# Designing a minibinder for a LytTR family protein

The target is a LytTR family DNA-binding domain-containing protein from Fructilactobacillus sanfranciscensis.

Target sequence: MLFLPQIVRFYTENGAVICETDNQHHYRIKERIYFLHNQLPKEMFLQISSAEIVNINKIDYFSLSKAGRYQINLTNGTLTYVSRRFVKTIKEDLS

Starting binder: QEEEFDEEELTEEELERLLRSMSPRERRRFLERMIDRLNRRYRRRDKSLSKRFSMRILFRMAAILFALEEEQ

Predicted starting complex, target first:
Amino acid sequence: MLFLPQIVRFYTENGAVICETDNQHHYRIKERIYFLHNQLPKEMFLQISSAEIVNINKIDYFSLSKAGRYQINLTNGTLTYVSRRFVKTIKEDLS
Amino acid sequence: QEEEFDEEELTEEELERLLRSMSPRERRRFLERMIDRLNRRYRRRDKSLSKRFSMRILFRMAAILFALEEEQ
């Protein structure tokens, strides 16, 4: 069912991990975010917080909040935040 | 174009040295300009290779800035 290039992100909602696709379908996933991070191709997906993994190709643009937080705007209009704790990991994954 | 020649050509050590010479206010302005420049490239460039490169630049800078804050 799930074809990786169609996936926008994985995120946690109400204790469940949700896979969201670019045609706005949502699928409940049994795996936890940390497990998905270990299995998904790092050239396509980045973990940006304990609760969220985004597809690099579905990022529309970046922004900076007034408080100085790094924000990601996804192609489906979703705004999300990069957790400070994950910045170093992201840097290493992108090397 | 050549709007950001210094950033892409700098080693991580050179970038850290540059950012360290700035005030927090200057760092924020530099970061804002960098984000604007990367967004222009990000939207105009081809797929994952260009996007990955832009993100590498941004998050290398972010990691340095957070490390500088922690020296307080």

All structures and binding effects described here are computed predictions, not measurements.

## The hydrophobic center

The first mutant is Met55Asp, in binder helix 3, where methionine nestles among target Leu46, Ile56, Phe62 and Leu94. The substitution is predicted to impair binding severely relative to the parent, meaning the best design so far. The mutant cannot be placed reliably on the target, probably because burying a carboxylate among nonpolar side chains is so costly.

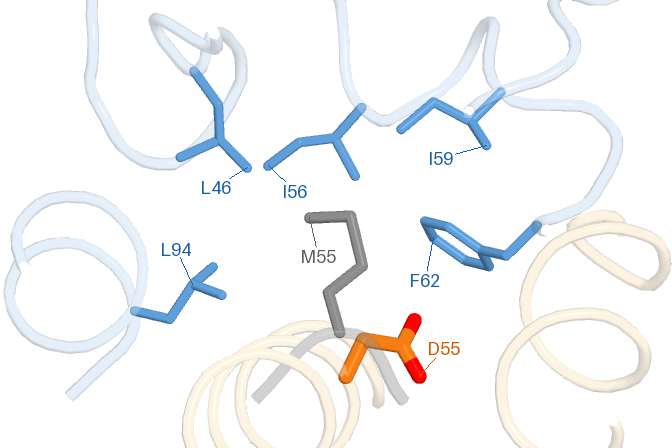
Met55Asp with target Leu46, Ile56, Ile59, Phe62 and Leu94, showing the old side chain in gray, the new in orange and target residues in blue. Only one of the repeated predictions is pictured each time, with dashes for its possible hydrogen bonds; the description keeps to bonds found in a majority of the models.

Leu58Phe, a turn along the helix, replaces a leucine lying against target Phe62 and Tyr70. It is expected to reduce affinity. Phenylalanine reaches the same rings while contacts shift elsewhere, suggesting that its rigid bulk fits this space less comfortably.

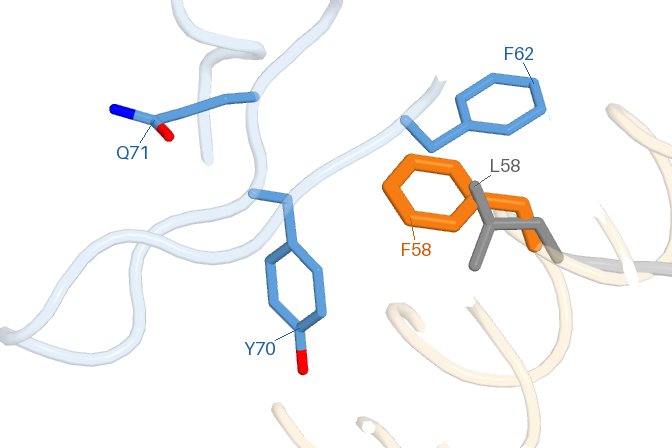
Leu58Phe with target Phe62, Tyr70 and Gln71.

## The polar edges near target Lys91 and Asn57

Glu12Val changes a helix 1 glutamate that forms a salt bridge with target Lys91. Binding is predicted to weaken greatly, and no dependable bound model emerges. Valine cannot pair with lysine and is a poor helix former, either of which could contribute.

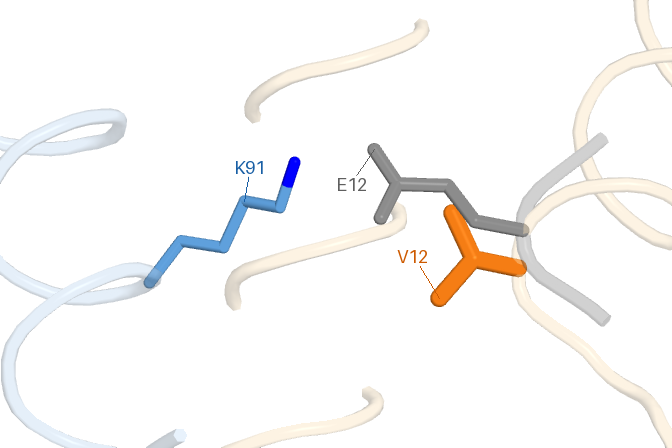
Glu12Val with target Lys91.

Ser48 in binder helix 3 only grazes target Asn57. Ser48Arg is predicted to be harmless but no better, so the parent stays. The arginine finds no lasting partner and probably remains in solvent.

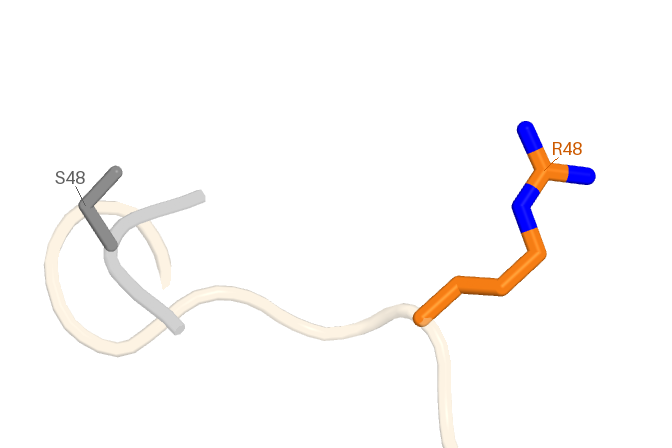
Ser48Arg, with no target residue close enough to draw.

Glu12Asp shortens the side chain that pairs with target Lys91. Affinity is expected to stay about the same, and glutamate is retained. Aspartate makes the same salt bridge, which suggests that charge matters more than reach here.

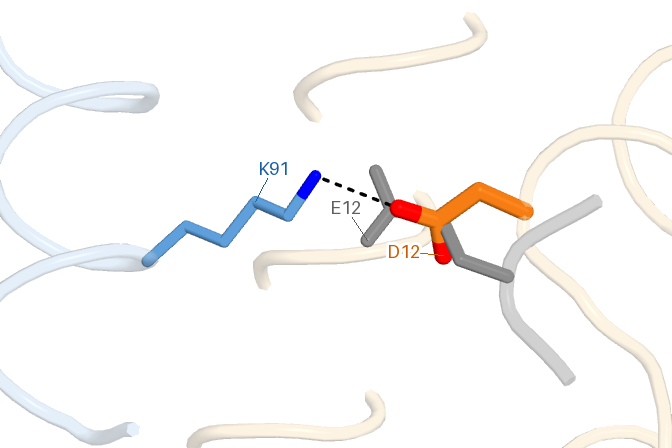
Glu12Asp with target Lys91.

Ser48Gln again replaces the serine beside target Asn57. Predicted binding is essentially unchanged, and the substitution is not kept. Glutamine hydrogen-bonds to the backbone of target Glu43, but an exposed bond may be worth little more than the bonds to water it replaces.

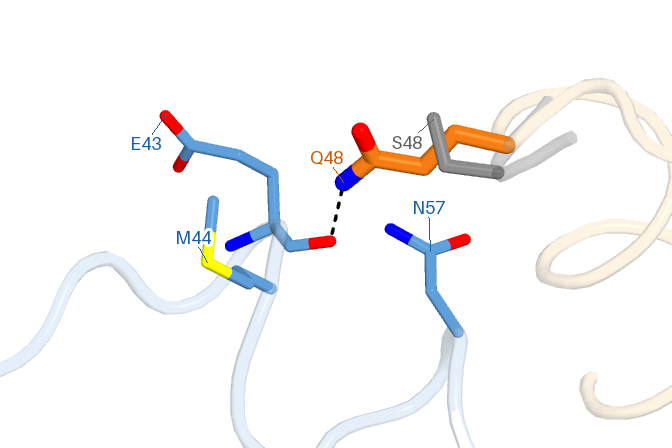
Ser48Gln with target Glu43, Met44 and Asn57.

Lys47Ile alters a binder loop residue that has no persistent contact with the target. It is predicted to be harmless, without displacing the parent. Isoleucine makes no lasting contact either, so its nonpolar surface presumably goes unused.

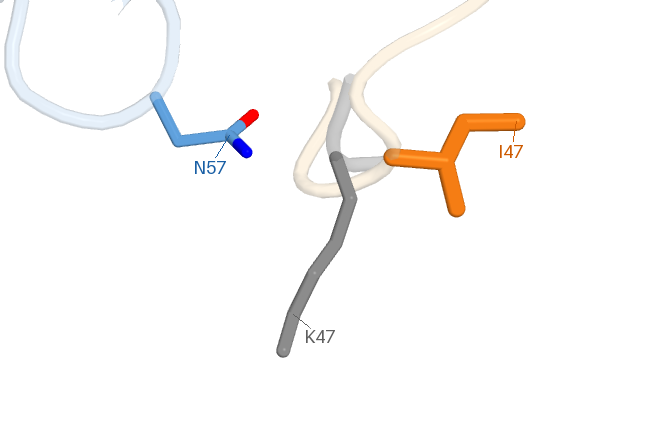
Lys47Ile with target Asn57.

## The target's Phe62 strand and Val87 helix

Asn39Ile replaces a helix 2 asparagine that touches target Tyr61 and Phe62 and hydrogen-bonds to the latter's backbone. This is predicted to weaken binding. Isoleucine keeps only the Tyr61 contact, and neighboring interactions rearrange. The likely cost is the amide, since a hydrocarbon cannot satisfy a polar backbone group.

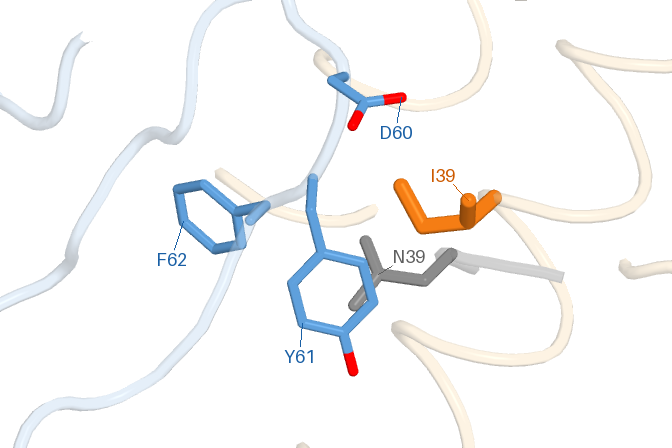
Asn39Ile with target Asp60, Tyr61 and Phe62.

In helix 3, Phe59Met replaces a ring resting on target Val82, Ile90 and Leu94. It is predicted to improve binding, and this mutant becomes the parent. Methionine keeps target Val82 and Ile90, gives up Leu94, and adds Val87 and Lys91. Binder Ala62 also gains target Val87, while binder Arg52 reaches target Ile56 and the Glu43 backbone. A flexible nonpolar chain may let helix 3 settle better than the ring does.

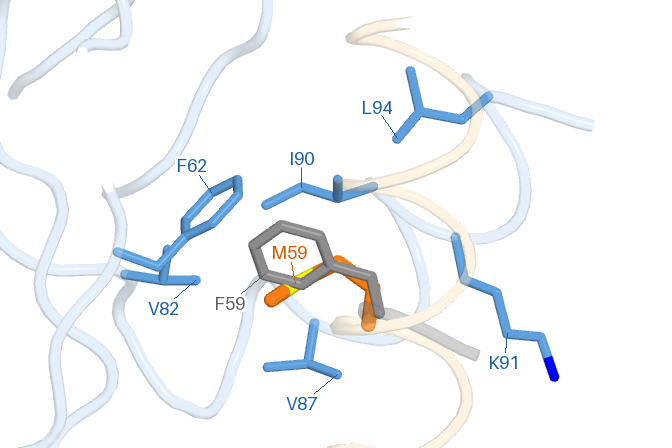
Phe59Met with target Phe62, Val82, Val87, Ile90, Lys91 and Leu94.

## Along binder helices 2 and 3

Lys51Pro falls early in helix 3, where the new parent's lysine just brushes target Ile56 and Ile59. Little change in affinity is expected, and lysine stays. Proline sits against target Ile56. It often disrupts helices, but may be tolerated this close to the start of one.

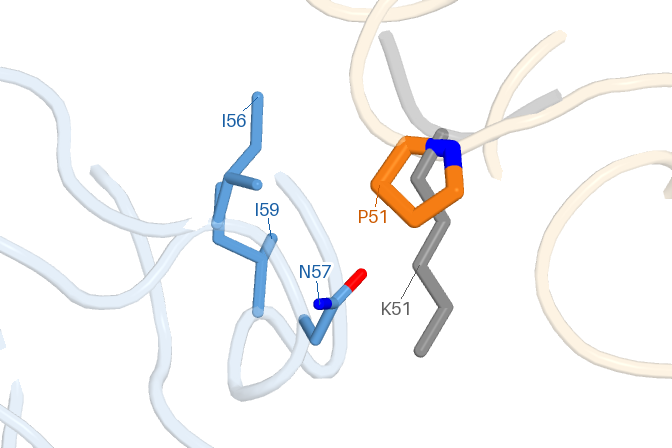
Lys51Pro with target Ile56, Asn57 and Ile59.

Ala62Ile enlarges a helix 3 residue whose methyl group meets target Tyr70 and Val87. The substitution is predicted to be harmful. Isoleucine has the same partners, but contacts disappear elsewhere, including that between binder Leu58 and target Tyr70. The branched side chain may wedge the surfaces apart.

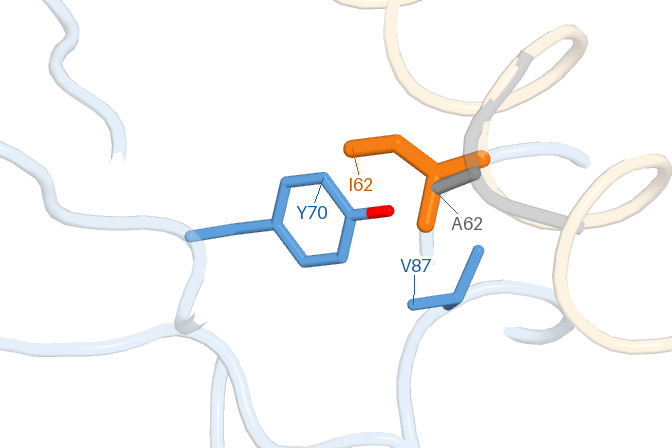
Ala62Ile with target Tyr70 and Val87.

Leu38Phe changes a helix 2 leucine with no sustained target contact in this parent. It is expected to reduce affinity sharply. Phenylalanine does not engage the target either, and binder Leu58 loses touch with target Tyr70. The contacts do not explain so large an effect, though the ring might disturb packing between the binder's own helices.

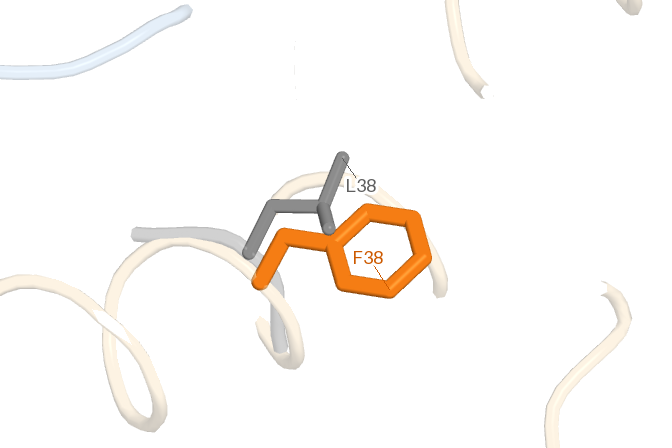
Leu38Phe, with no target residue close enough to draw.

Binder Arg28, in helix 2, lies along target Leu64 and hydrogen-bonds to the backbone of target Ser65 and Lys66. Arg28Gln is predicted to leave binding much as it is, and is not carried forward. Glutamine only skims Leu64, so those hydrogen bonds appear dispensable. A new contact between binder Ile35 and target Leu64 may partly compensate.

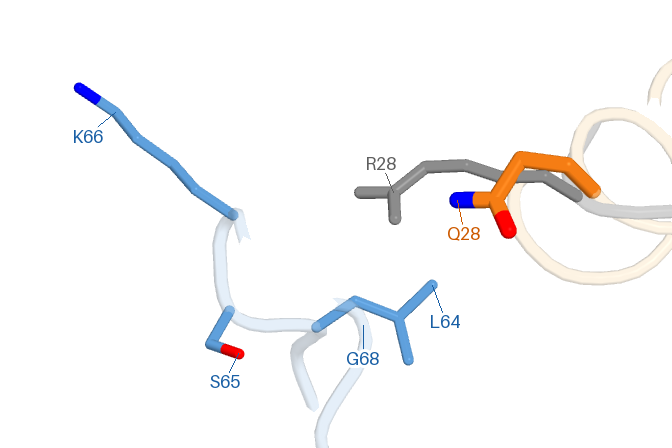
Arg28Gln with target Leu64, Ser65, Lys66 and Gly68.

Ala62Tyr puts an aromatic ring where alanine meets target Tyr70 and Val87. It is predicted to impair binding. Like isoleucine, tyrosine adds volume without finding new partners, consistent with a space that best fits a small residue.

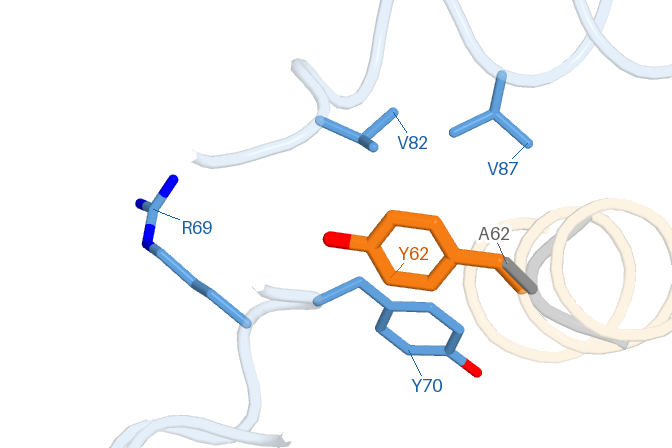
Ala62Tyr with target Arg69, Tyr70, Val82 and Val87.

Asn39Thr substitutes a shorter polar residue for the asparagine that touches target Tyr61 and bonds to the target's Phe62 backbone. Affinity is expected to fall. Threonine, like isoleucine at this position, retains only Tyr61. Polarity alone seems insufficient, and the bond probably needs the amide's reach and geometry.

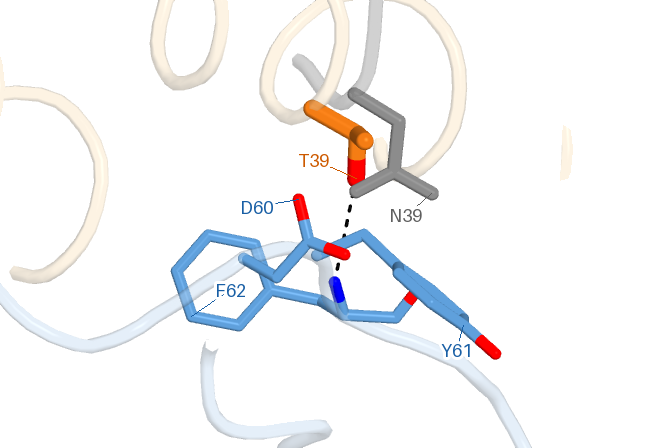
Asn39Thr with target Asp60, Tyr61 and Phe62.

Arg28Lys preserves the charge of the arginine that contacts target Leu64, Ser65 and Lys66. It is predicted to be neutral, and arginine remains. Lysine makes only glancing contact with target Lys66, again suggesting that the backbone hydrogen bonds here contribute little.

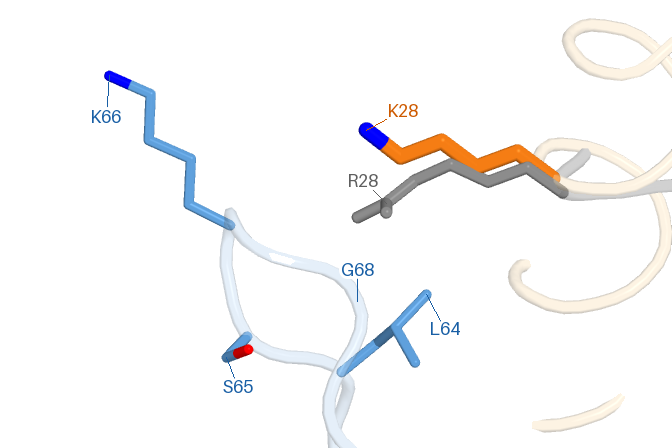
Arg28Lys with target Leu64, Ser65, Lys66 and Gly68.

## Around target Lys91, Asp60 and Tyr70

Glu12Gly removes the side chain that bridges to target Lys91. This is predicted to weaken binding. Glycine has no stable target contact, and together with the valine and aspartate mutants this points to a need for negative charge. The contacts do not show why valine's predicted penalty is larger.

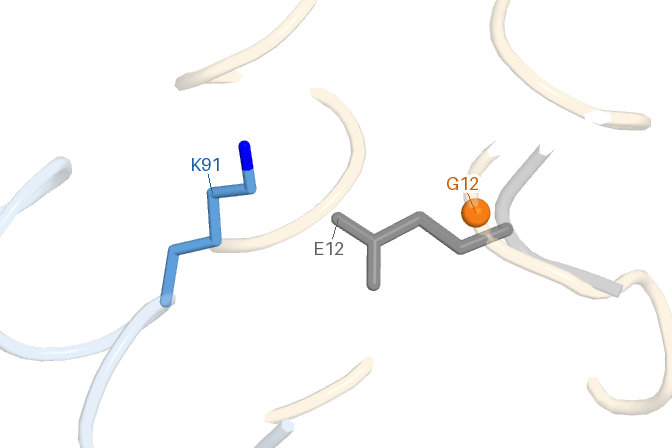
Glu12Gly with target Lys91.

Arg43Leu replaces a helix 2 arginine that forms a salt bridge with target Asp60 and leans on target Tyr61. It is expected to enhance affinity, and joins Phe59Met in the parent. Leucine contacts target Ile59, Tyr61 and Phe62, and binder Leu38 now reaches that phenylalanine too. Covering this nonpolar patch is probably worth more than the arginine's charge pairing.

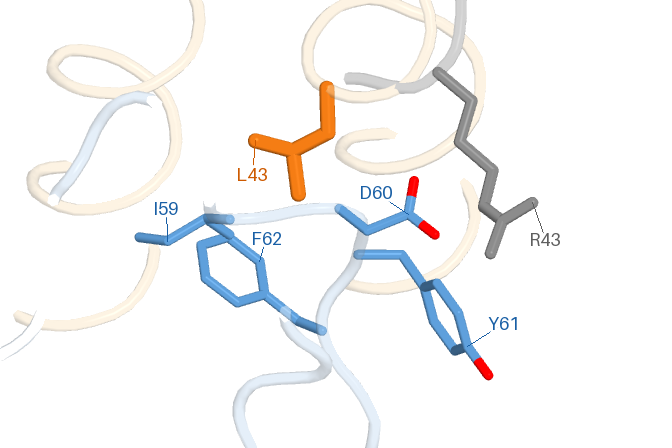
Arg43Leu with target Ile59, Asp60, Tyr61 and Phe62.

Ala62Ile is now made in this parent, where alanine still touches target Tyr70 and Val87. Once more it is predicted to be harmful. Isoleucine keeps those partners, but binder Arg28, Arg52 and Arg56 lose interactions with target Lys66, Ile56 and Ser95, respectively, although Arg52 gains a bond to the target's Asp93 backbone. Extra bulk here may shift how the whole binder sits.

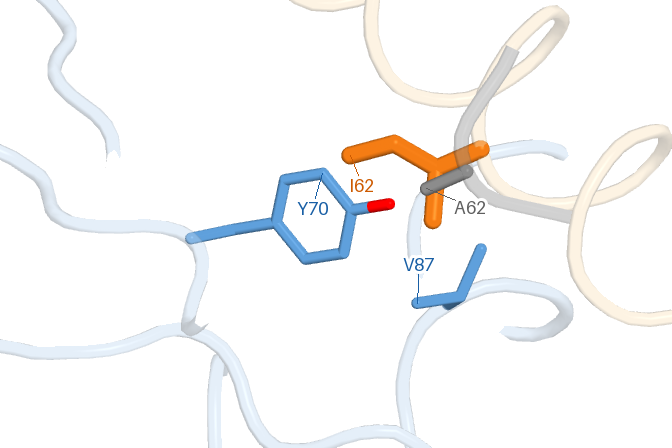
Ala62Ile in the Arg43Leu/Phe59Met parent, with target Tyr70 and Val87.

## The interface as a whole

The best design is Arg43Leu/Phe59Met, which is predicted to bind more strongly than the starting binder and has a confidently modelled interface.

Final sequence: QEEEFDEEELTEEELERLLRSMSPRERRRFLERMIDRLNRRYLRRDKSLSKRFSMRILMRMAAILFALEEEQ

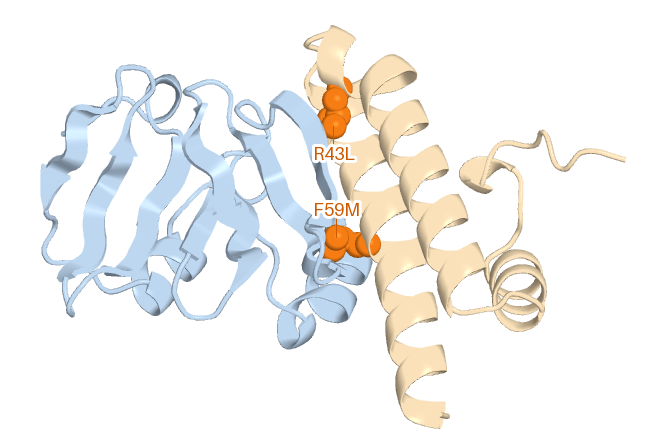
The final complex, with the target in pale blue, the binder in pale orange, and binder Leu43 and Met59 as orange spheres.

The predictions favor a closely fitted nonpolar center. Binder Met55 lies among target Leu46, Phe62 and Leu94, and binder Leu58 spans target Phe62 and Tyr70. Flexible methionine is preferred to phenylalanine at binder position 59, small alanine at 62, and leucine at 43, over target Ile59, Tyr61 and Phe62.

Around that center, they favor an acid at binder position 12 for target Lys91 and asparagine at 39 for the target's Phe62 backbone. The final model also pairs binder Arg44 with target Asp60, and binder Glu69 and Glu70 with target Arg84, though no mutant tests these. Binder positions 28, 47, 48 and 51 tolerate the substitutions tried, without predicted gain.

The changes to avoid in the binder, according to the models, are an acid at 55, loss of the acid at 12 or the amide at 39, and added bulk at 58, at 62 and especially at 38.